Scientist: The target is a MarR family winged helix-turn-helix transcriptional regulator from Nocardia xishanensis.

Target sequence: MAERRIGYLLKELDRLIEARFDDDLAAGGLSRRHWQLLHTLSEGPHSADELRDALAPFWKAEGEWEIEIRDLSSAGLIDGDAASVALTAAGRTAHDETFVRIAERRRAMASGVEPGQFATTVRVLAQMIGNLAGGGRAGELSSN

Starting binder: QISLREMILRIAKEMEKIEERARRRVRRRRRRRRRRGSSEEEEEEFQEEIDKALMEMALSLLF

Colleague: The structures and binding outcomes here are all predictions, with no measured affinities behind them.

Scientist: What does R5→Q + L59→H + F63→Y do to the binder?

Colleague: It is expected to reduce affinity. In the parent, R5 lies against target I129, L59 against target R106 and F118, and the terminal F63 among target I17, F21, I102, R105, R106 and M109. The new design has no reliable pose, but added polarity at 59 and 63 may suit these largely greasy surroundings poorly.

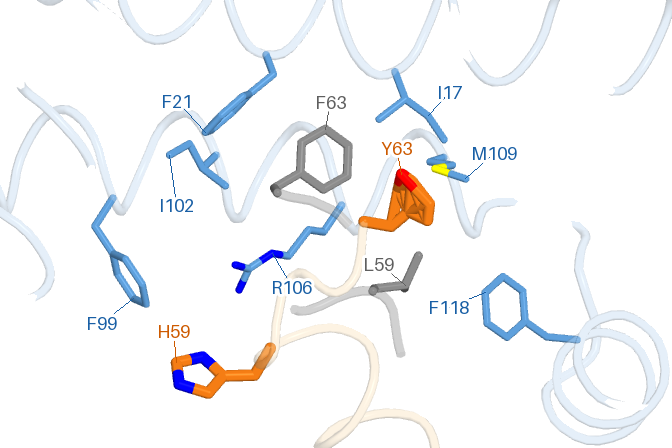
L59→H + F63→Y overlaid on the parent's pose near target I17, F21 and F118, with old side chains gray, new ones orange and target residues blue. In every panel, a dashed line is a polar contact in that particular model; the description keeps to bonds found in a majority of the models.

Scientist: And Q1→N + L59→I?

Colleague: That is predicted to be damaging, and the binding mode becomes uncertain. Q1 only grazes target F58. Isoleucine keeps position 59, in the second helix, hydrophobic, so its branching near the backbone may be the difficulty.

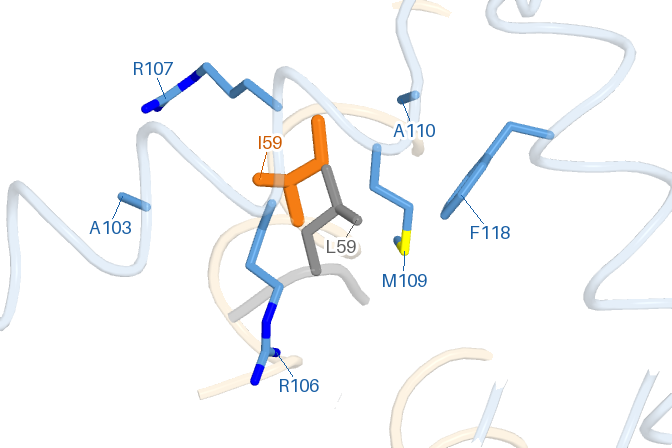
L59→I beside target R106, M109 and F118.

Scientist: How about E19→Y + F63→R?

Colleague: Affinity is expected to fall. E19, in the first helix, gives up its salt bridge to target R123, while arginine at 63 would bring positive charge near target R105 and R106. Either could explain why no convincing complex emerges.

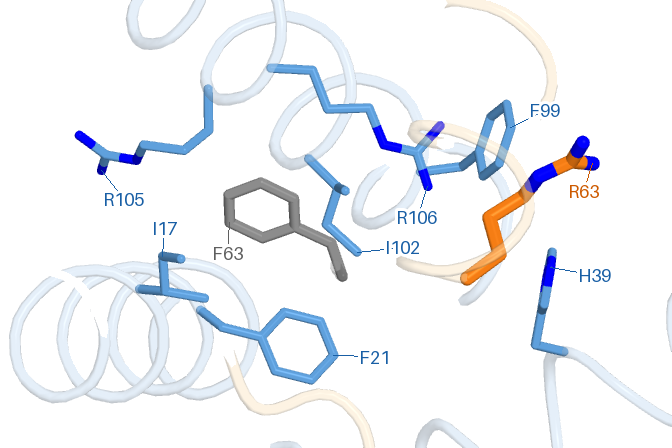
F63→R overlaid on the parent's pose near target F21, R105 and R106.

Scientist: What about L4→Q + I11→V in the first helix?

Colleague: The pair is predicted to be damaging. L4 rests on target D14, and I11 on target V122. The new contacts are unclear, but both changes remove hydrophobic surface that probably helps seat this helix.

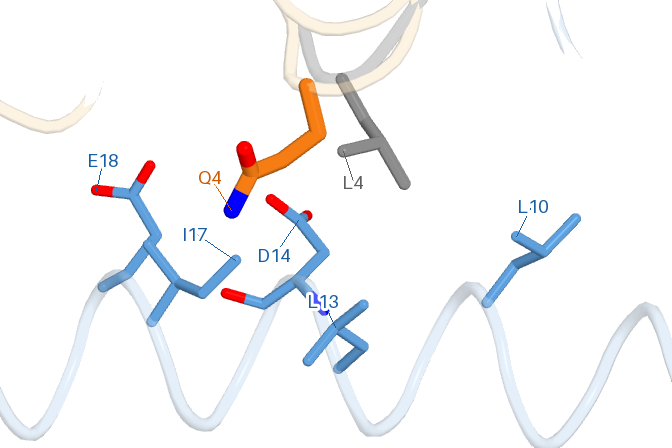
L4→Q overlaid on the parent's pose near target D14 and I17.

Scientist: And L62→T + F63→K at the C-terminus?

Colleague: They are expected to reduce affinity, with no dependable placement on the target. L62 only brushes target I17, M109 and F118, so I suspect the swap of the well-packed F63 ring for a charged chain.

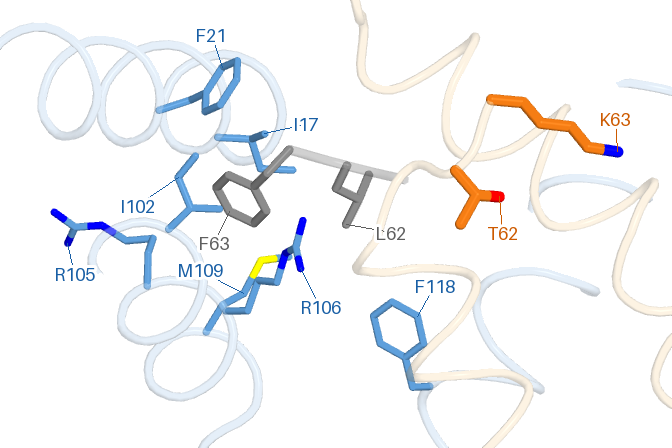
L62→T + F63→K overlaid on the parent's pose near target I17, F21 and M109.

Scientist: How does L59→W + S60→W fare?

Colleague: It is predicted to be damaging. The parent packs L59 against target F118, and S60 makes a backbone hydrogen bond to target R106. Adjacent tryptophans may crowd that region, although the pose is too uncertain to show it.

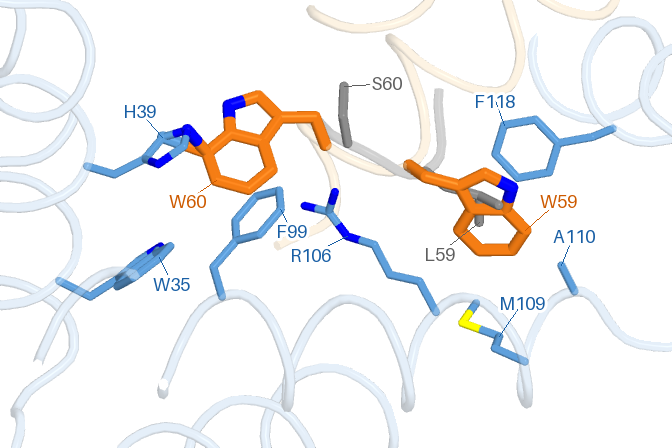
L59→W + S60→W near target R106, M109 and F118.

Scientist: What happens with R5→Y + L62→F?

Colleague: Lower affinity is expected. The rings replace R5's contact with target I129 and L62's light touch near target I17. No trustworthy pose results, and the old contacts don't say why.

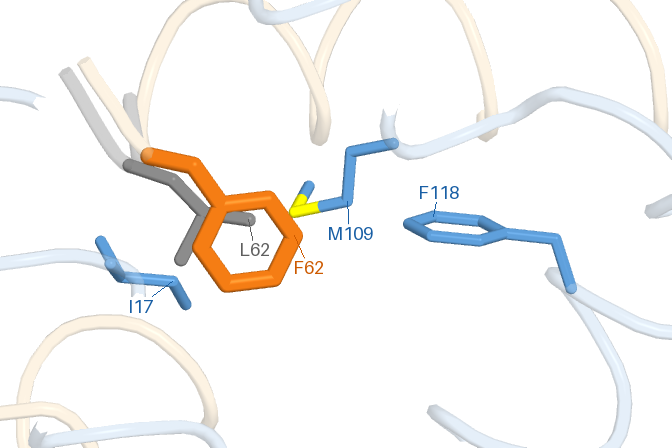
L62→F beside target I17, M109 and F118.

Scientist: And L54→F + M55→W?

Colleague: This design is predicted to be damaging too. L54 meets target A119, and M55 lies across target A110, P115 and F118. Rigid rings may fit there less easily than flexible chains, though their placement is unresolved.

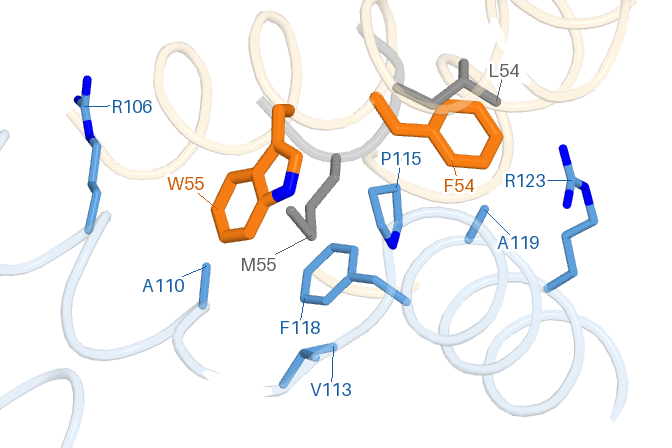
L54→F + M55→W overlaid on the parent's pose near target P115, F118 and A119.

Scientist: What of K52→D + F63→Q?

Colleague: It is expected to reduce affinity and yields no clear binding mode. K52 scarcely reaches target P115, so the likelier cause is a polar amide replacing the ring against target I17 and F21.

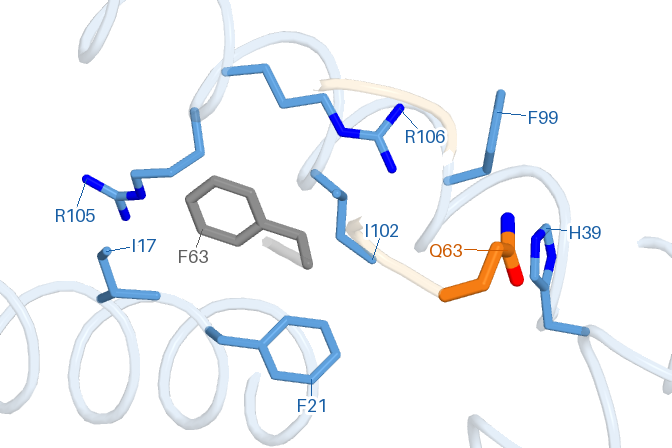
F63→Q overlaid on the parent's pose near target I17, F21 and I102.

Scientist: Then L4→H + F63→W?

Colleague: The prediction is that they are damaging, and neither can be placed reliably. Tryptophan keeps an aromatic ring at 63 but may be too large, while histidine makes the contact with target D14 more polar.

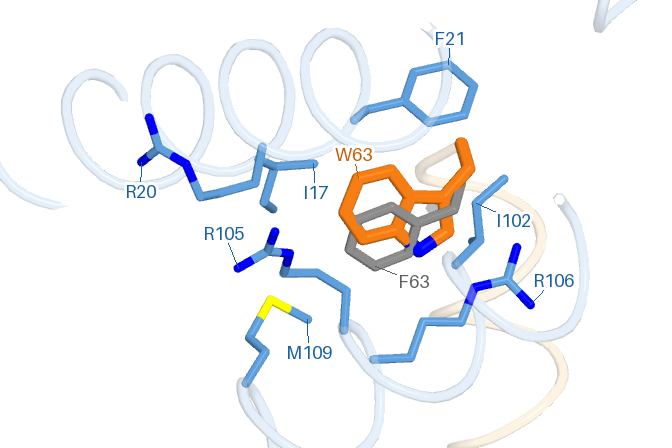
F63→W among target I17, F21, R105 and M109.

Scientist: How about M15→S + L59→Y?

Colleague: Affinity is expected to drop. Serine is probably too short to cover target A119 and V122 as M15 does, and tyrosine adds bulk beside target F118. The pose is too doubtful to separate these effects.

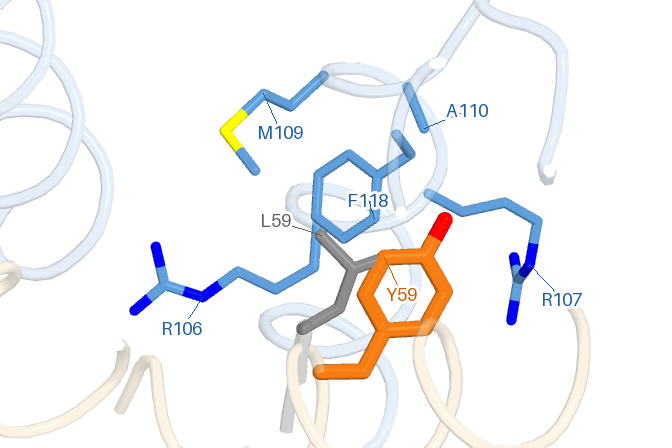
L59→Y beside target R106, M109 and F118.

Scientist: And Q1→N + R5→N + L59→I?

Colleague: That is predicted to be damaging, again without a settled pose. Shortening R5 beside target I129 doesn't rescue the earlier pair, and the loss of leucine against target F118 remains a suspect.

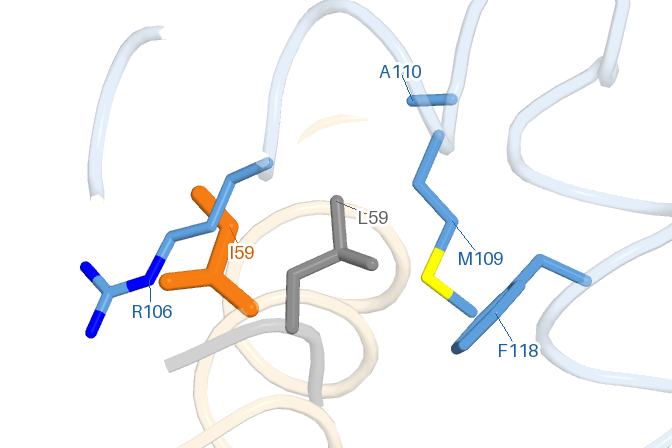
L59→I overlaid on the parent's pose near target R106 and F118.

Scientist: What does I8→N + L62→I do?

Colleague: It is expected to reduce affinity. I8 nestles against target L125, A126 and I129, a nonpolar patch with little to offer an amide. That plausibly matters more than L62's marginal contacts, but the new arrangement is uncertain.

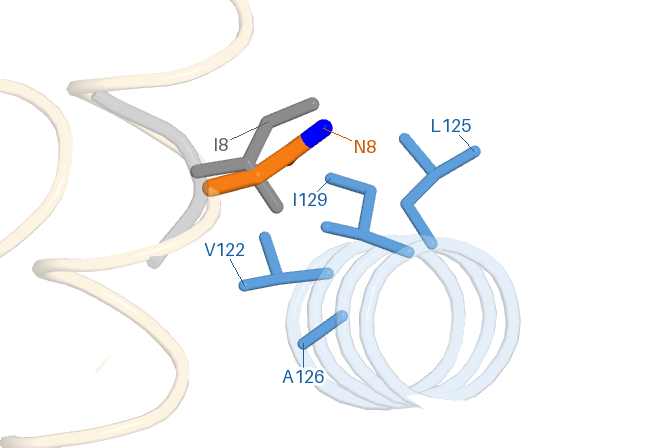
I8→N overlaid on the parent's pose near target L125, A126 and I129.

Scientist: And A58→Y + F63→L?

Colleague: These are predicted to be damaging, so the starting binder is still the parent. Binder A58 sits against target F118, perhaps leaving no room for tyrosine, and leucine may underfill the F63 site. There is no firm pose to check either idea.

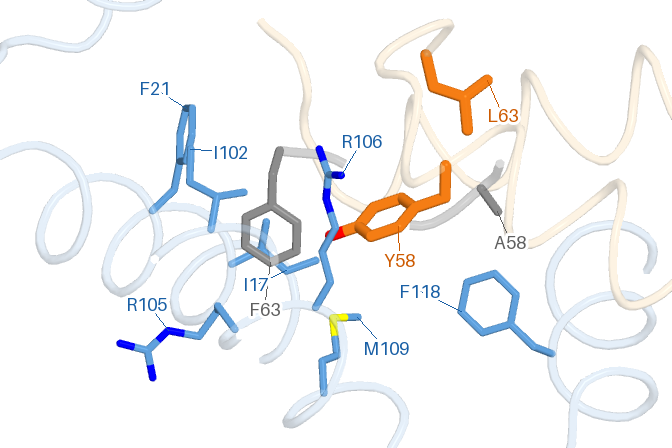
A58→Y + F63→L overlaid on the parent's pose near target I17, F21 and F118.

Scientist: What about R10→Y + M55→R?

Colleague: This is expected to enhance affinity greatly, and it becomes the parent. Where R10 hardly reaches target F58, Y10 packs against both that ring and target P57. R55 keeps methionine's contacts with target A110, P115 and F118 and adds a hydrogen bond to the backbone of target V113. Its long stem apparently serves as hydrophobic surface while its tip finds a polar partner. Binder L61 also gains target F58, though F63 loses target I102. The two changes share the credit.

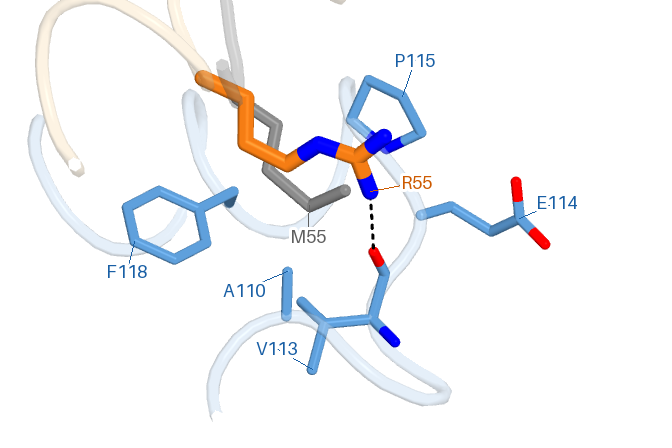
M55→R beside target V113, P115 and F118.

Scientist: From that parent, what does I2→Q + I8→V do?

Colleague: It is predicted to be severely damaging, so it is not kept. I2 packs against target F58, and I8 against target L125, A126 and I129. No credible pose remains, perhaps because both hydrophobic contacts are weakened together.

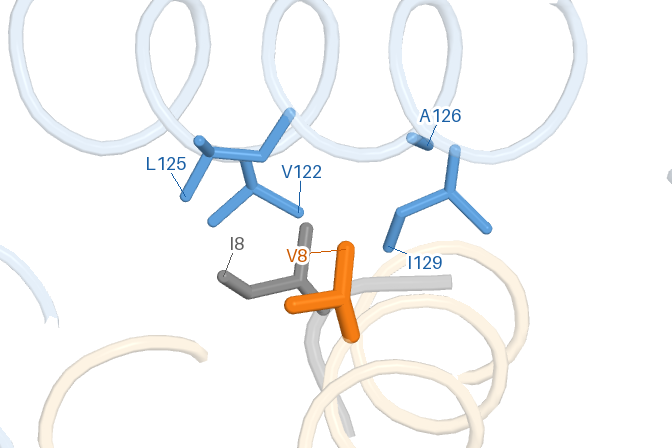
I8→V beside target L125, A126 and I129.

Scientist: And L4→F + E48→Y?

Colleague: The pair is predicted to be advantageous and is carried forward. F4 keeps leucine's contact with target D14 and extends to target I17. Y48 lies against target P115, whereas E48 has no stable partner. Both rings plausibly cover more nonpolar surface. Elsewhere, binder I2 gains a backbone-to-backbone hydrogen bond with target F58 and L62 settles against target I17, while L54 leaves target A119.

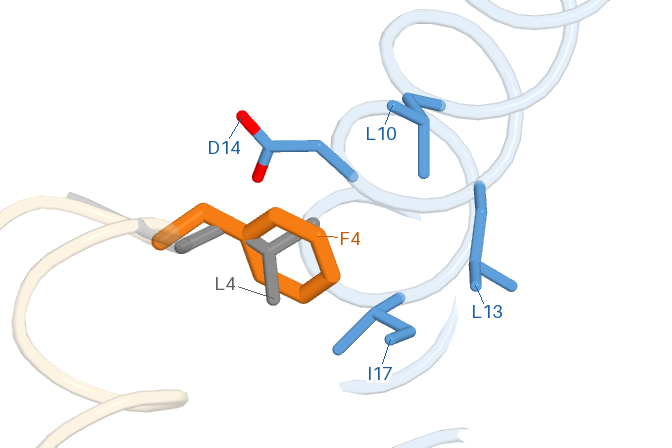
L4→F beside target L13, D14 and I17.

Scientist: How does R55→F + L59→W compare with that?

Colleague: It is expected to reduce affinity sharply, and the parent stands. Phenylalanine cannot make R55's hydrogen bond to target V113, and tryptophan may overfill L59's place among target R106, M109 and F118. The complex can no longer be modelled with confidence.

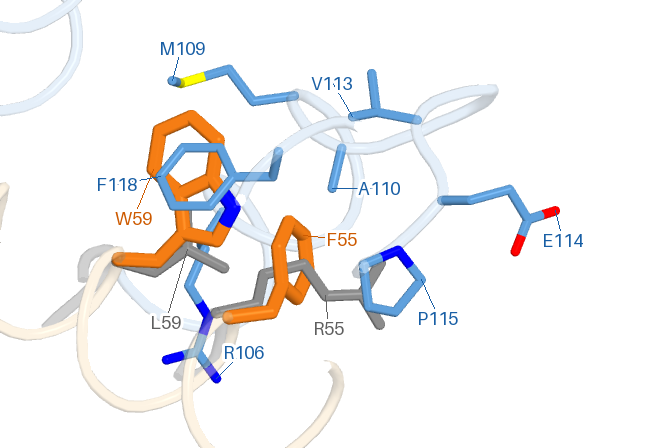
R55→F + L59→W near target V113, P115 and F118.

Scientist: What about R5→A + E16→D + A58→G?

Colleague: That is expected to enhance affinity, and the changes are kept. D16 forms a salt bridge with target R123, whereas E16 has no lasting contact. Binder A5 and G58 now only skim target I129 and F118, respectively. The salt bridge may outweigh that lost packing, but no design isolates it.

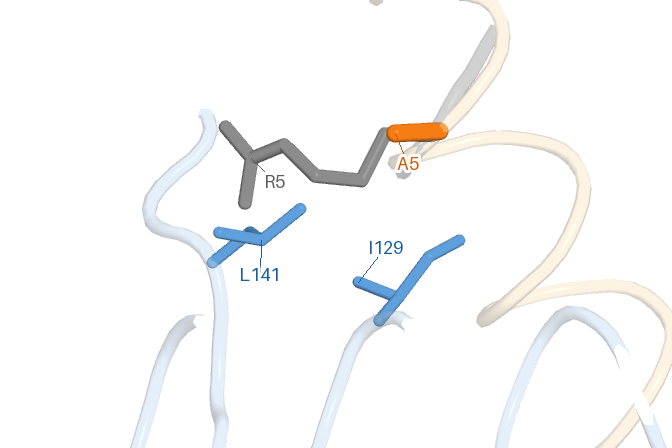
R5→A near target I129 and L141.

Scientist: Which design is best overall?

Colleague: That last one. It has a confidently modelled interface and is expected to enhance affinity greatly over the start, carrying L4→F + R5→A + R10→Y + E16→D + E48→Y + M55→R + A58→G.

Final binder: QISFAEMILYIAKEMDKIEERARRRVRRRRRRRRRRGSSEEEEEEFQYEIDKALREMGLSLLF

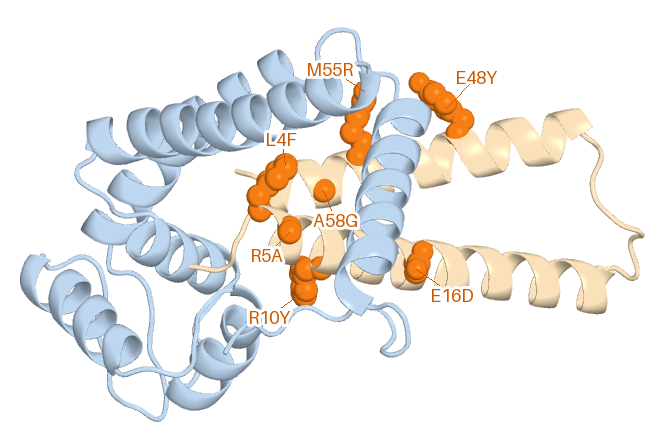
The final complex, with the target pale blue, the binder pale orange and side chains that differ from the start as orange spheres.

Scientist: So what does this target want from a binder?

Colleague: The predictions favor well-fitted hydrophobic side chains with a few polar anchors. On the first helix, that means I8, L9, I11 and M15 along the target helix from A119 to I129, with acidic D16 and E19 facing target R123. They favor rings at 4, against target L13, D14 and I17, and at 10, against target P57 and F58, with I2 also on that phenylalanine.

On the second helix, they favor Y48 against target P115 and an arginine at 55 that both packs and bonds to the backbone of target V113. L59 and the terminal F63 look worth preserving, since every design replacing either is predicted to be damaging. Positions 5 and 58 can be small.

They disfavor polar residues at 4, 8 and 63, shorter side chains at 8, 11 and 15, and bulky rings at 55, 58 and 59. Because the changes always come in combination, each single-position preference is an inference.